The target is an isochorismatase from Bacillaceae.

Target sequence: MSSALIIIDVQKGMFPAGAAVYKGDGLIFTIQNLLGKARAAGVPVIYIQHNAPAGKPLEYGTEGWKIHEGIKPRSVDVIVQKTTPDSFFHTTLDKELNKKGIDHLYLAGIQTEACVDTTCRSAFGKGYKVTLVSDAHSTWDSGELTAKQIINHHNGVLRWFADVYPADEIEFAAAQPASEMRGE

Starting nanobody sequence: EVQLVESGGGLVQPGGSLTLSCAASGFTISTYHMAWYRQAPGKKRELVAGITTSGGAFYMDSVKGRFTISRDNAKNSVYLQMNSLRAEDTAVYYCAASRNGGSFFSGGPDYWGQGTLVTVSS

Structure prediction before any mutation:
């Protein structure tokens, strides 16, 4: 079994002063810890980068579109572009994972109830083992629901599709050679 | 009936100031993220500024430092104070409301106003 760390939509435009995603500084700190663990274990890191339409903060090529500087990709990391909440839909993600023989995904990112939720369920449906990092995803308030309530709810409901652990309980398995790909 | 009605648009000289107002009816803005968008002739509609349910404000780089968004939940209204106006600020300005905060970035608003024209010219 080979794993990858998937970081979903952690882009500068999600962190405007005064309106940043819920506990955004803590999210970045937690993802930095995950990155440290993944790199030490030789586990591939894949960034999902959302391309929003023109006139939106995550518009392709703008400052807001760039990956957050606190988690800057290395040259060996994969970056996958997407335009929907599903990181697999009409993207190169499945191809990149198959090329590396990955069959276990660790998920972190933004938004809990949108891109993280959708990608979690899509990955499960495609046959991947999924681990959701319970303190490494976030969102904003939505109507009467607070961001905290949304996060806590999804850490419960997504257990149908994923194992759910906090970042400090994550221990990455060492990467396996590509010849041991899923579907053995 | 849900409505967002913008007012306060008009003609102003470069360097001038203008305050836009947006009055909401048919719903209470207290649980909505509010925003101002603008559309210049021949251009796509773009986000200008947003304000969360808790009052946190966000601005696009082109207006940061010159524009201020605010909300008054008691009056069910949102405002845009525009200072140091430039010819590039000429556009129809739209008020918008969204239940989901992510709408600033990837989704679309739930409700739109009909717009108010701002013209900046000498």
């Amino acid at each position: 079994m080979s794993s990858a760390l998937i970081i979903i939509d952690v882009q500068k435009g999600m962190f405007p002063a005064g309106a940043a995603v819920y506990k955004g500084d803590g999210l970045i700190f937690t993802i930095q810890n995950l990155l440290g663990k993944a790199r030490a274990a030789g586990v591939p890191v894949i960034y999902i980068q959302h391309n929003a339409p023109a006139g939106k903060p995550l518009e392709y090529g703008t400052e807001g579109w760039k990956i957050h500087e606190g988690i800057k990709p290395r040259s060996v990391d994969v970056i996958v572009q997407k335009t929907t909440p599903d990181s697999f839909f009409h993207t190169t993600l499945d191809k990149e994972l198959n090329k590396k023989g990955i069959d276990h995904l660790y998920l972190a990112g933004i938004q809990t109830e949108a891109c993280v939720d959708t990608t979690c369920r899509s990955a499960f449906g495609k046959g991947y083992k999924v681990t959701l990092v319970s303190d490494a995803h976030s969102t904003w308030d939505s109507g009467e629901l607070t961001a905290k309530q949304i996060i806590n709810h999804h850490n419960g409901v997504l257990r149908w599709f994923a194992d759910v652990y906090p970042a400090d309980e994550i221990e990455f398995a060492a990467a396996q050679p590509a010849s041991e790909m899923r579907g053995e | 009936e849900v409505q967002l009605v913008e007012s306060g648009g008009g003609l102003v000289q470069p360097g001038g100031s203008l305050t836009l107002s947006c009055a909401a009816s048919g719903f209470t803005i207290s649980t909505y993220h509010m925003a101002w968008y603008r559309q210049a002739p021949g251009k796509k509609r773009e986000l200008v500024a947003g304000i969360t349910t808790s009052g946190g404000a966000f601005y696009m780089d082109s207006v940061k430092g010159r524009f201020t968004i605010s909300r008054d939940n008691a009056k069910n209204s949102v405002y845009l104070q525009m200072n140091s106006l430039r010819a590039e600020d000429t556009a129809v300005y739209y008020c918008a409301a969204s239940r989901n905060g992510g709408s600033f970035f990837s989704g679309g608003p739930d409700y739109w106003g009909q717009g108010t024209l701002v013209t900046v010219s000498s």

All structures and binding outcomes described here are computational predictions, and none has been measured.

## Round 1

For the nanobody variant with alanine 57 to proline, phenylalanine 105 to leucine and serine 106 to tyrosine, predicted affinity is similar to the starting design's. Tyr106 gains hydrogen bonds to target Asp9 and the Ile110 backbone, while the smaller Leu105 loses target Gly13, Pro16 and Leu58. These effects may cancel. The starting design remains the baseline.

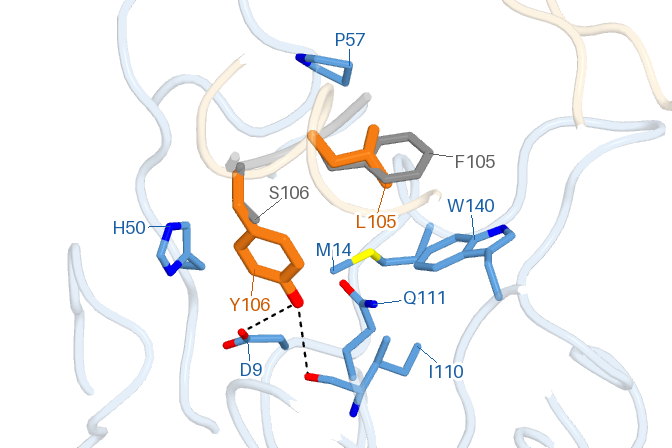
Phenylalanine 105 to leucine and serine 106 to tyrosine (old gray, new orange), with target Asp9, Met14 and Trp140 (blue). The close-ups each come from a single predicted structure, whose polar contacts are dashed; the text goes by what most predictions agree on, which may be fewer bonds.

## Round 2

Consider threonine 52 to aspartate, phenylalanine 58 to lysine and arginine 99 to glutamate, which are predicted to worsen binding greatly. The variant cannot be placed reliably. Plausibly, charges suit poorly where binder Thr52 and Phe58 covered the target's nonpolar Pro16 and Ala19 patch.

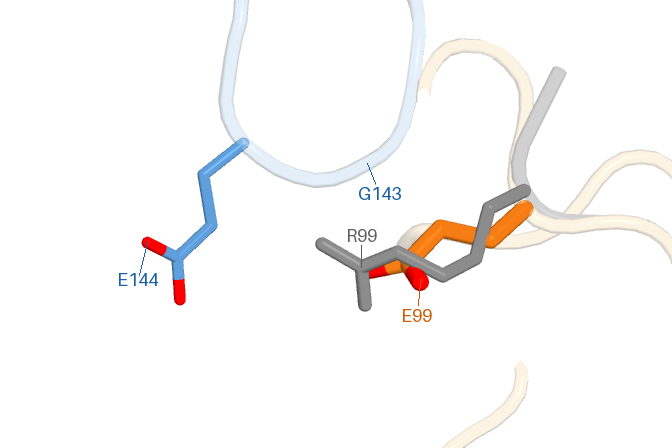
Arginine 99 to glutamate, overlaid on the baseline pose, with target Gly143 and Glu144.

## Round 3

Threonine 31 to serine, glycine 56 to alanine and phenylalanine 104 to methionine give a worse predicted binder. Ser31 lacks a methyl group that may help Thr31 rest against target Gly143, but without a dependable pose the cause stays unclear.

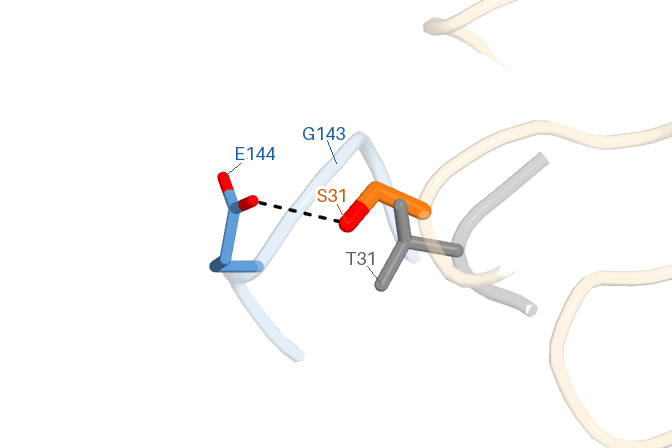
Threonine 31 to serine, with target Gly143 and Glu144.

## Round 4

Adding glycine 56 to asparagine, serine 106 to tyrosine and proline 109 to aspartate should make modelled binding tighter. Where Ser106 lay against target His50, Tyr106 also reaches Met14, Gln111 and Cys115, and hydrogen bonds to Asp9 and the Ile110 backbone. Binder positions 56 and 109, previously almost idle, gain a hydrogen bond to the target Gly18 backbone and a salt bridge to target Lys56, respectively. Together these seem to outweigh contacts lost by binder Thr52, Asn100 and Gly107. This variant becomes the baseline.

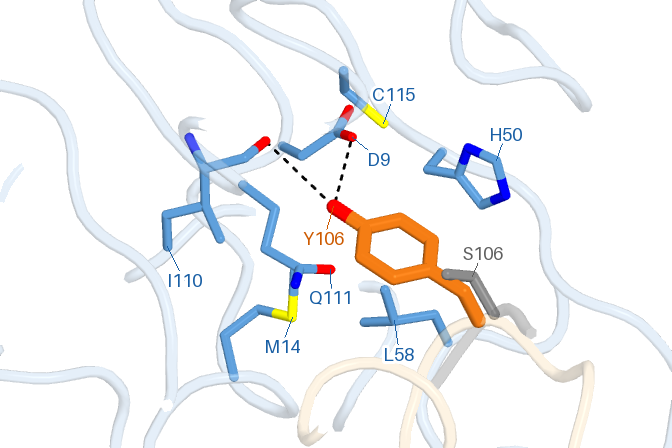
Serine 106 to tyrosine, with target Asp9, Met14, His50 and Ile110.

## Round 5

With alanine 57 to proline and phenylalanine 105 to leucine, predicted affinity is higher than the baseline's. Leu105 gives up target Gly13 and Pro16, keeps Met14, Pro57 and Trp140, and gains a backbone hydrogen bond with Leu58. Binder Tyr106 trades its hydrogen bonds for one to target Gln111. Binder Pro57 only grazes the target, though it may stiffen its loop.

Both mutations are kept. This design differs from the round 1 variant only by Asn56 and Asp109, suggesting that one or both matter.

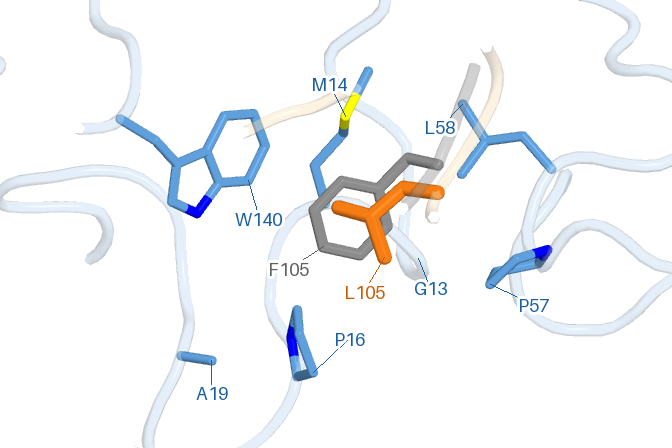
Phenylalanine 105 to leucine, with target Met14, Pro57, Leu58 and Trp140.

## Round 6

Consider leucine 105 to phenylalanine, tyrosine 106 to serine and glycine 108 to aspartate, which are expected to worsen binding. Ser106 appears too short to maintain tyrosine's packing or its hydrogen bond to target Gln111. Phe105 exchanges target Met14 for Pro16, and binder Asp108 adds only glancing contacts.

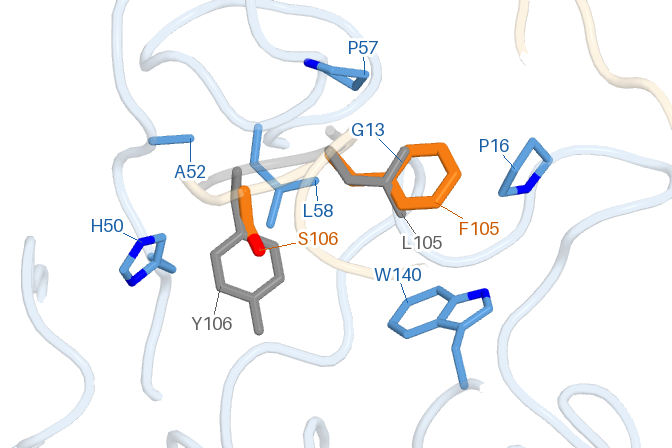
Leucine 105 to phenylalanine and tyrosine 106 to serine, with target Pro16, His50 and Trp140.

## Round 7

Arginine 99 to lysine, leucine 105 to phenylalanine and tyrosine 106 to phenylalanine yield a worse binder in the prediction. Lys99 keeps the backbone hydrogen bond with target Gly143 but loses the salt bridge to Glu144. Binder Phe106 packs as before but, lacking the hydroxyl, makes no hydrogen bond to target Gln111. Broader packing by binder Phe105 apparently does not compensate.

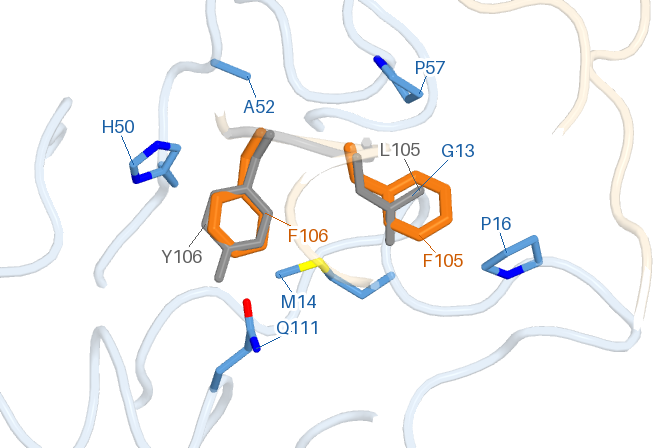
Leucine 105 and tyrosine 106 each to phenylalanine, with target Met14, His50 and Gln111.

## Round 8

Introducing threonine 53 to tyrosine, proline 57 to tryptophan and tyrosine 106 to glutamine should make modelled binding much weaker. No reliable pose emerges. Gln106 removes the ring that lay against target Met14, His50 and Leu58, and the two new aromatics may crowd positions that previously only brushed the target.

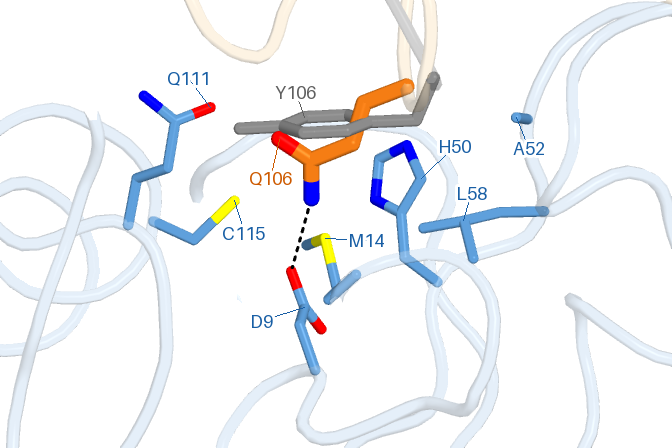
Tyrosine 106 to glutamine, with target Met14, His50, Leu58 and Gln111.

## Round 9

For the variant with asparagine 100 to glycine, leucine 105 to phenylalanine and glycine 107 to serine, computed affinity is lower. Gly100 has no amide to hydrogen bond with target Gln111, and binder Phe105 loses the backbone bond with target Leu58. Either loss could contribute. Binder Ser107 preserves the backbone bond to target Lys56.

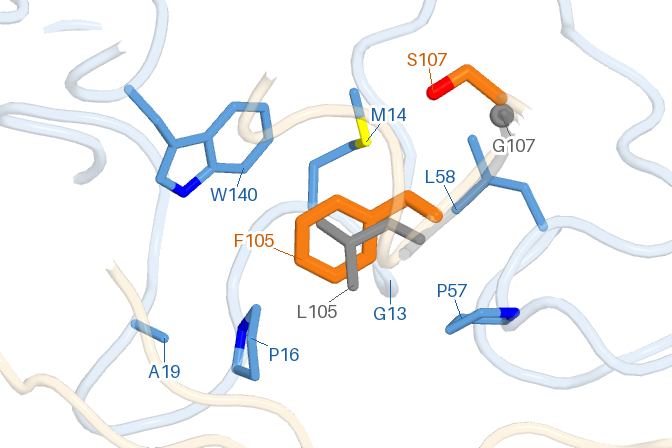
Leucine 105 to phenylalanine and glycine 107 to serine, with target Met14, Pro57 and Leu58.

## Round 10

Consider histidine 33 to tyrosine, threonine 53 to serine and serine 103 to phenylalanine, which are predicted to improve binding. Tyr33 replaces a hydrogen bond to the target Asp141 backbone with packing against Trp140, and binder Asn100 regains its hydrogen bond to target Glu113. Binder Ser53 stays peripheral, while Phe103 loses a backbone bond to target Lys56. The new aromatic contact may help, but its effect is not isolated. All three mutations enter the baseline.

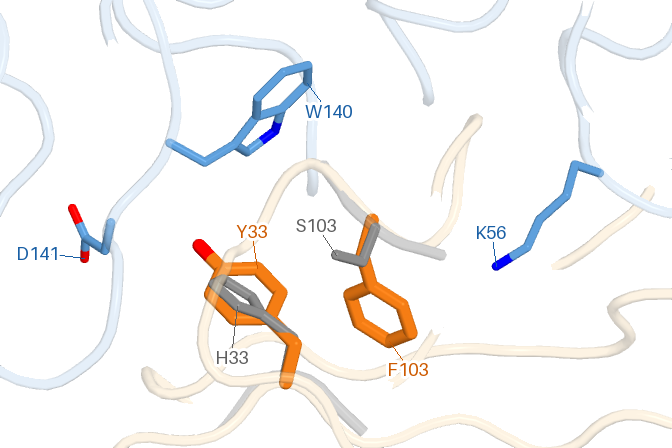
Serine 103 to phenylalanine and histidine 33 to tyrosine, with target Lys56, Trp140 and Asp141.

## Round 11

Proline 57 to phenylalanine, glycine 102 to methionine and phenylalanine 103 to glutamine give a far worse predicted binder. Phe57 stays marginal, Met102 reaches target Ala114, and the binder Gln103 backbone bonds to target Lys56. However, binder Arg99 and Asn100 lose hydrogen bonds to target Gly143 and Gln111, respectively, suggesting a costly shift of the CDR3 loop.

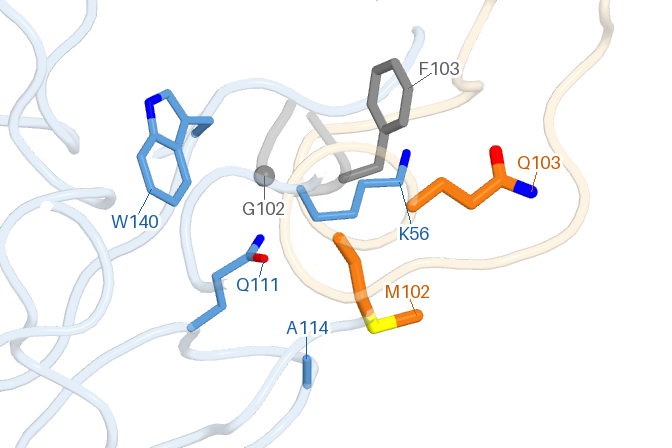
Phenylalanine 103 to glutamine and glycine 102 to methionine, with target Lys56, Gln111 and Ala114.

## Round 12

Adding threonine 31 to serine, tyrosine 33 to lysine and leucine 105 to tryptophan is expected to make binding much weaker. The complex cannot be modelled with confidence. Lys33 puts a charge where a ring met target Trp140, and binder Trp105 may be too bulky for leucine's site.

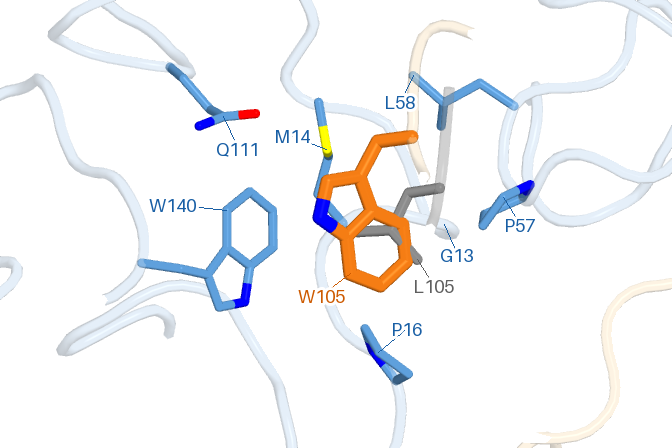
Leucine 105 to tryptophan, with target Met14, Pro57 and Trp140.

## Round 13

With phenylalanine 58 to leucine, arginine 99 to histidine and glycine 107 to glutamine, predicted affinity is far lower. Binder Leu58 still covers target Pro16 and Ala19. However, His99 loses target Gly143, Gln107 trades its backbone bond to target Lys56 for contact with Pro53, and binder Asn100 loses its hydrogen bonds. A loosened CDR3 is the likely explanation.

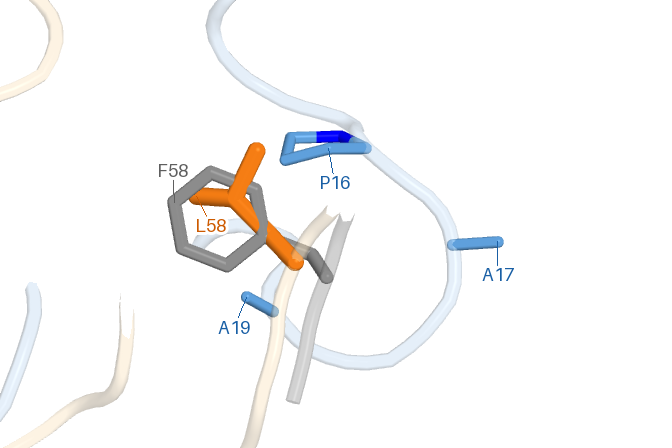
Phenylalanine 58 to leucine, with target Pro16, Ala17 and Ala19.

## Round 14

Consider threonine 52 to serine, proline 57 to threonine and asparagine 100 to glycine, which are predicted to worsen binding sharply. No trustworthy pose is available. Gly100 removes the side chain that bonded to target Gln111 and Glu113, while binder Ser52 may cover target Ala19 less well.

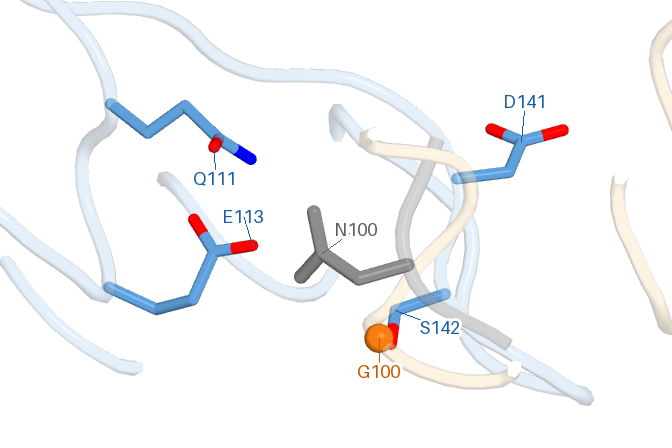
Asparagine 100 to glycine, overlaid on the baseline pose, with target Gln111, Glu113 and Ser142.

## Round 15

Proline 57 to threonine and leucine 105 to phenylalanine make a worse predicted binder. Thr57, like proline, only skims the target. Phe105 gains target Pro16 but loses Met14 and the backbone bond with Leu58, and binder Gly107 releases target Lys56. The larger ring may displace the loop, outweighing new hydrogen bonds from binder Asn56 and Tyr106.

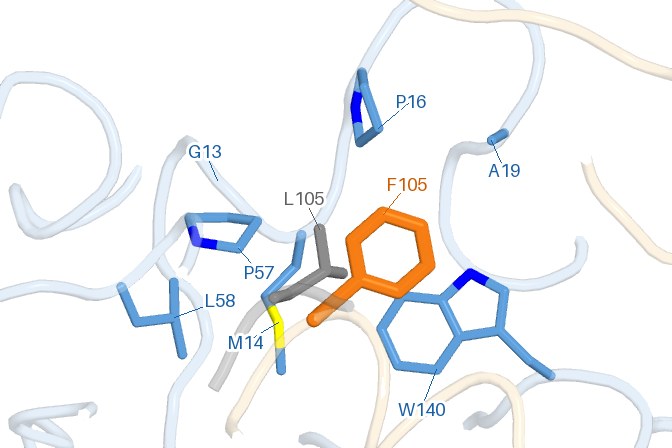
Leucine 105 to phenylalanine, with target Met14, Pro16 and Leu58.

## What the predictions favor

The best design is that of round 10, which combines the mutations of rounds 4, 5 and 10 and is predicted to bind far better than the start.

Final sequence: EVQLVESGGGLVQPGGSLTLSCAASGFTISTYYMAWYRQAPGKKRELVAGITSSGNPFYMDSVKGRFTISRDNAKNSVYLQMNSLRAEDTAVYYCAASRNGGFFLYGGDDYWGQGTLVTVSS

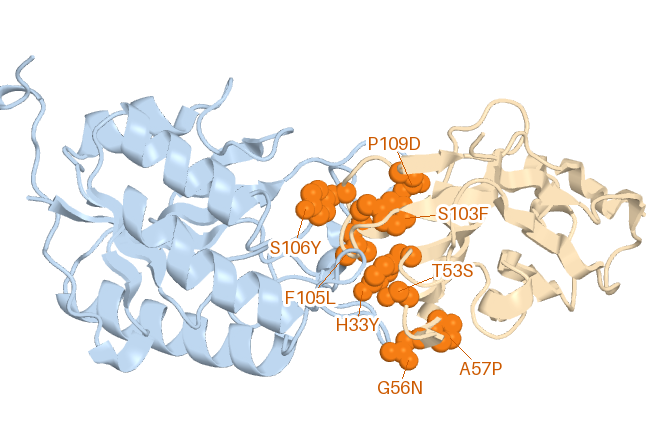
The final complex, with the target pale blue, the binder pale orange and side chains differing from the start as orange spheres.

The predictions favor an interface carried mainly by CDR3, although mutations always came in groups, so individual preferences are inferences. Binder position 105 suits a medium hydrophobic side chain, leucine, against target Met14, Pro57 and Trp140. Position 106 suits tyrosine, which both packs against target Met14, His50 and Leu58 and hydrogen bonds to Gln111. Polar anchors surround this pair: Arg99 pairs backbones with target Gly143, Asn100 bonds to target Gln111 and Glu113, and binder Gly107 and acidic Asp109 hold target Lys56.

Outside CDR3, the models favor aromatic Tyr33 against target Trp140, Thr31 against target Gly143, and uncharged Thr52 and Phe58 over the target's Pro16 and Ala19 patch. Framework Leu47 and Met60 cover target Pro57. Changes to avoid, judging by the poorer variants, include replacing binder Arg99, Asn100 or Tyr106, enlarging Gly102 or Gly107, placing charges at 33, 52 or 58, and putting a bulky aromatic back at 105.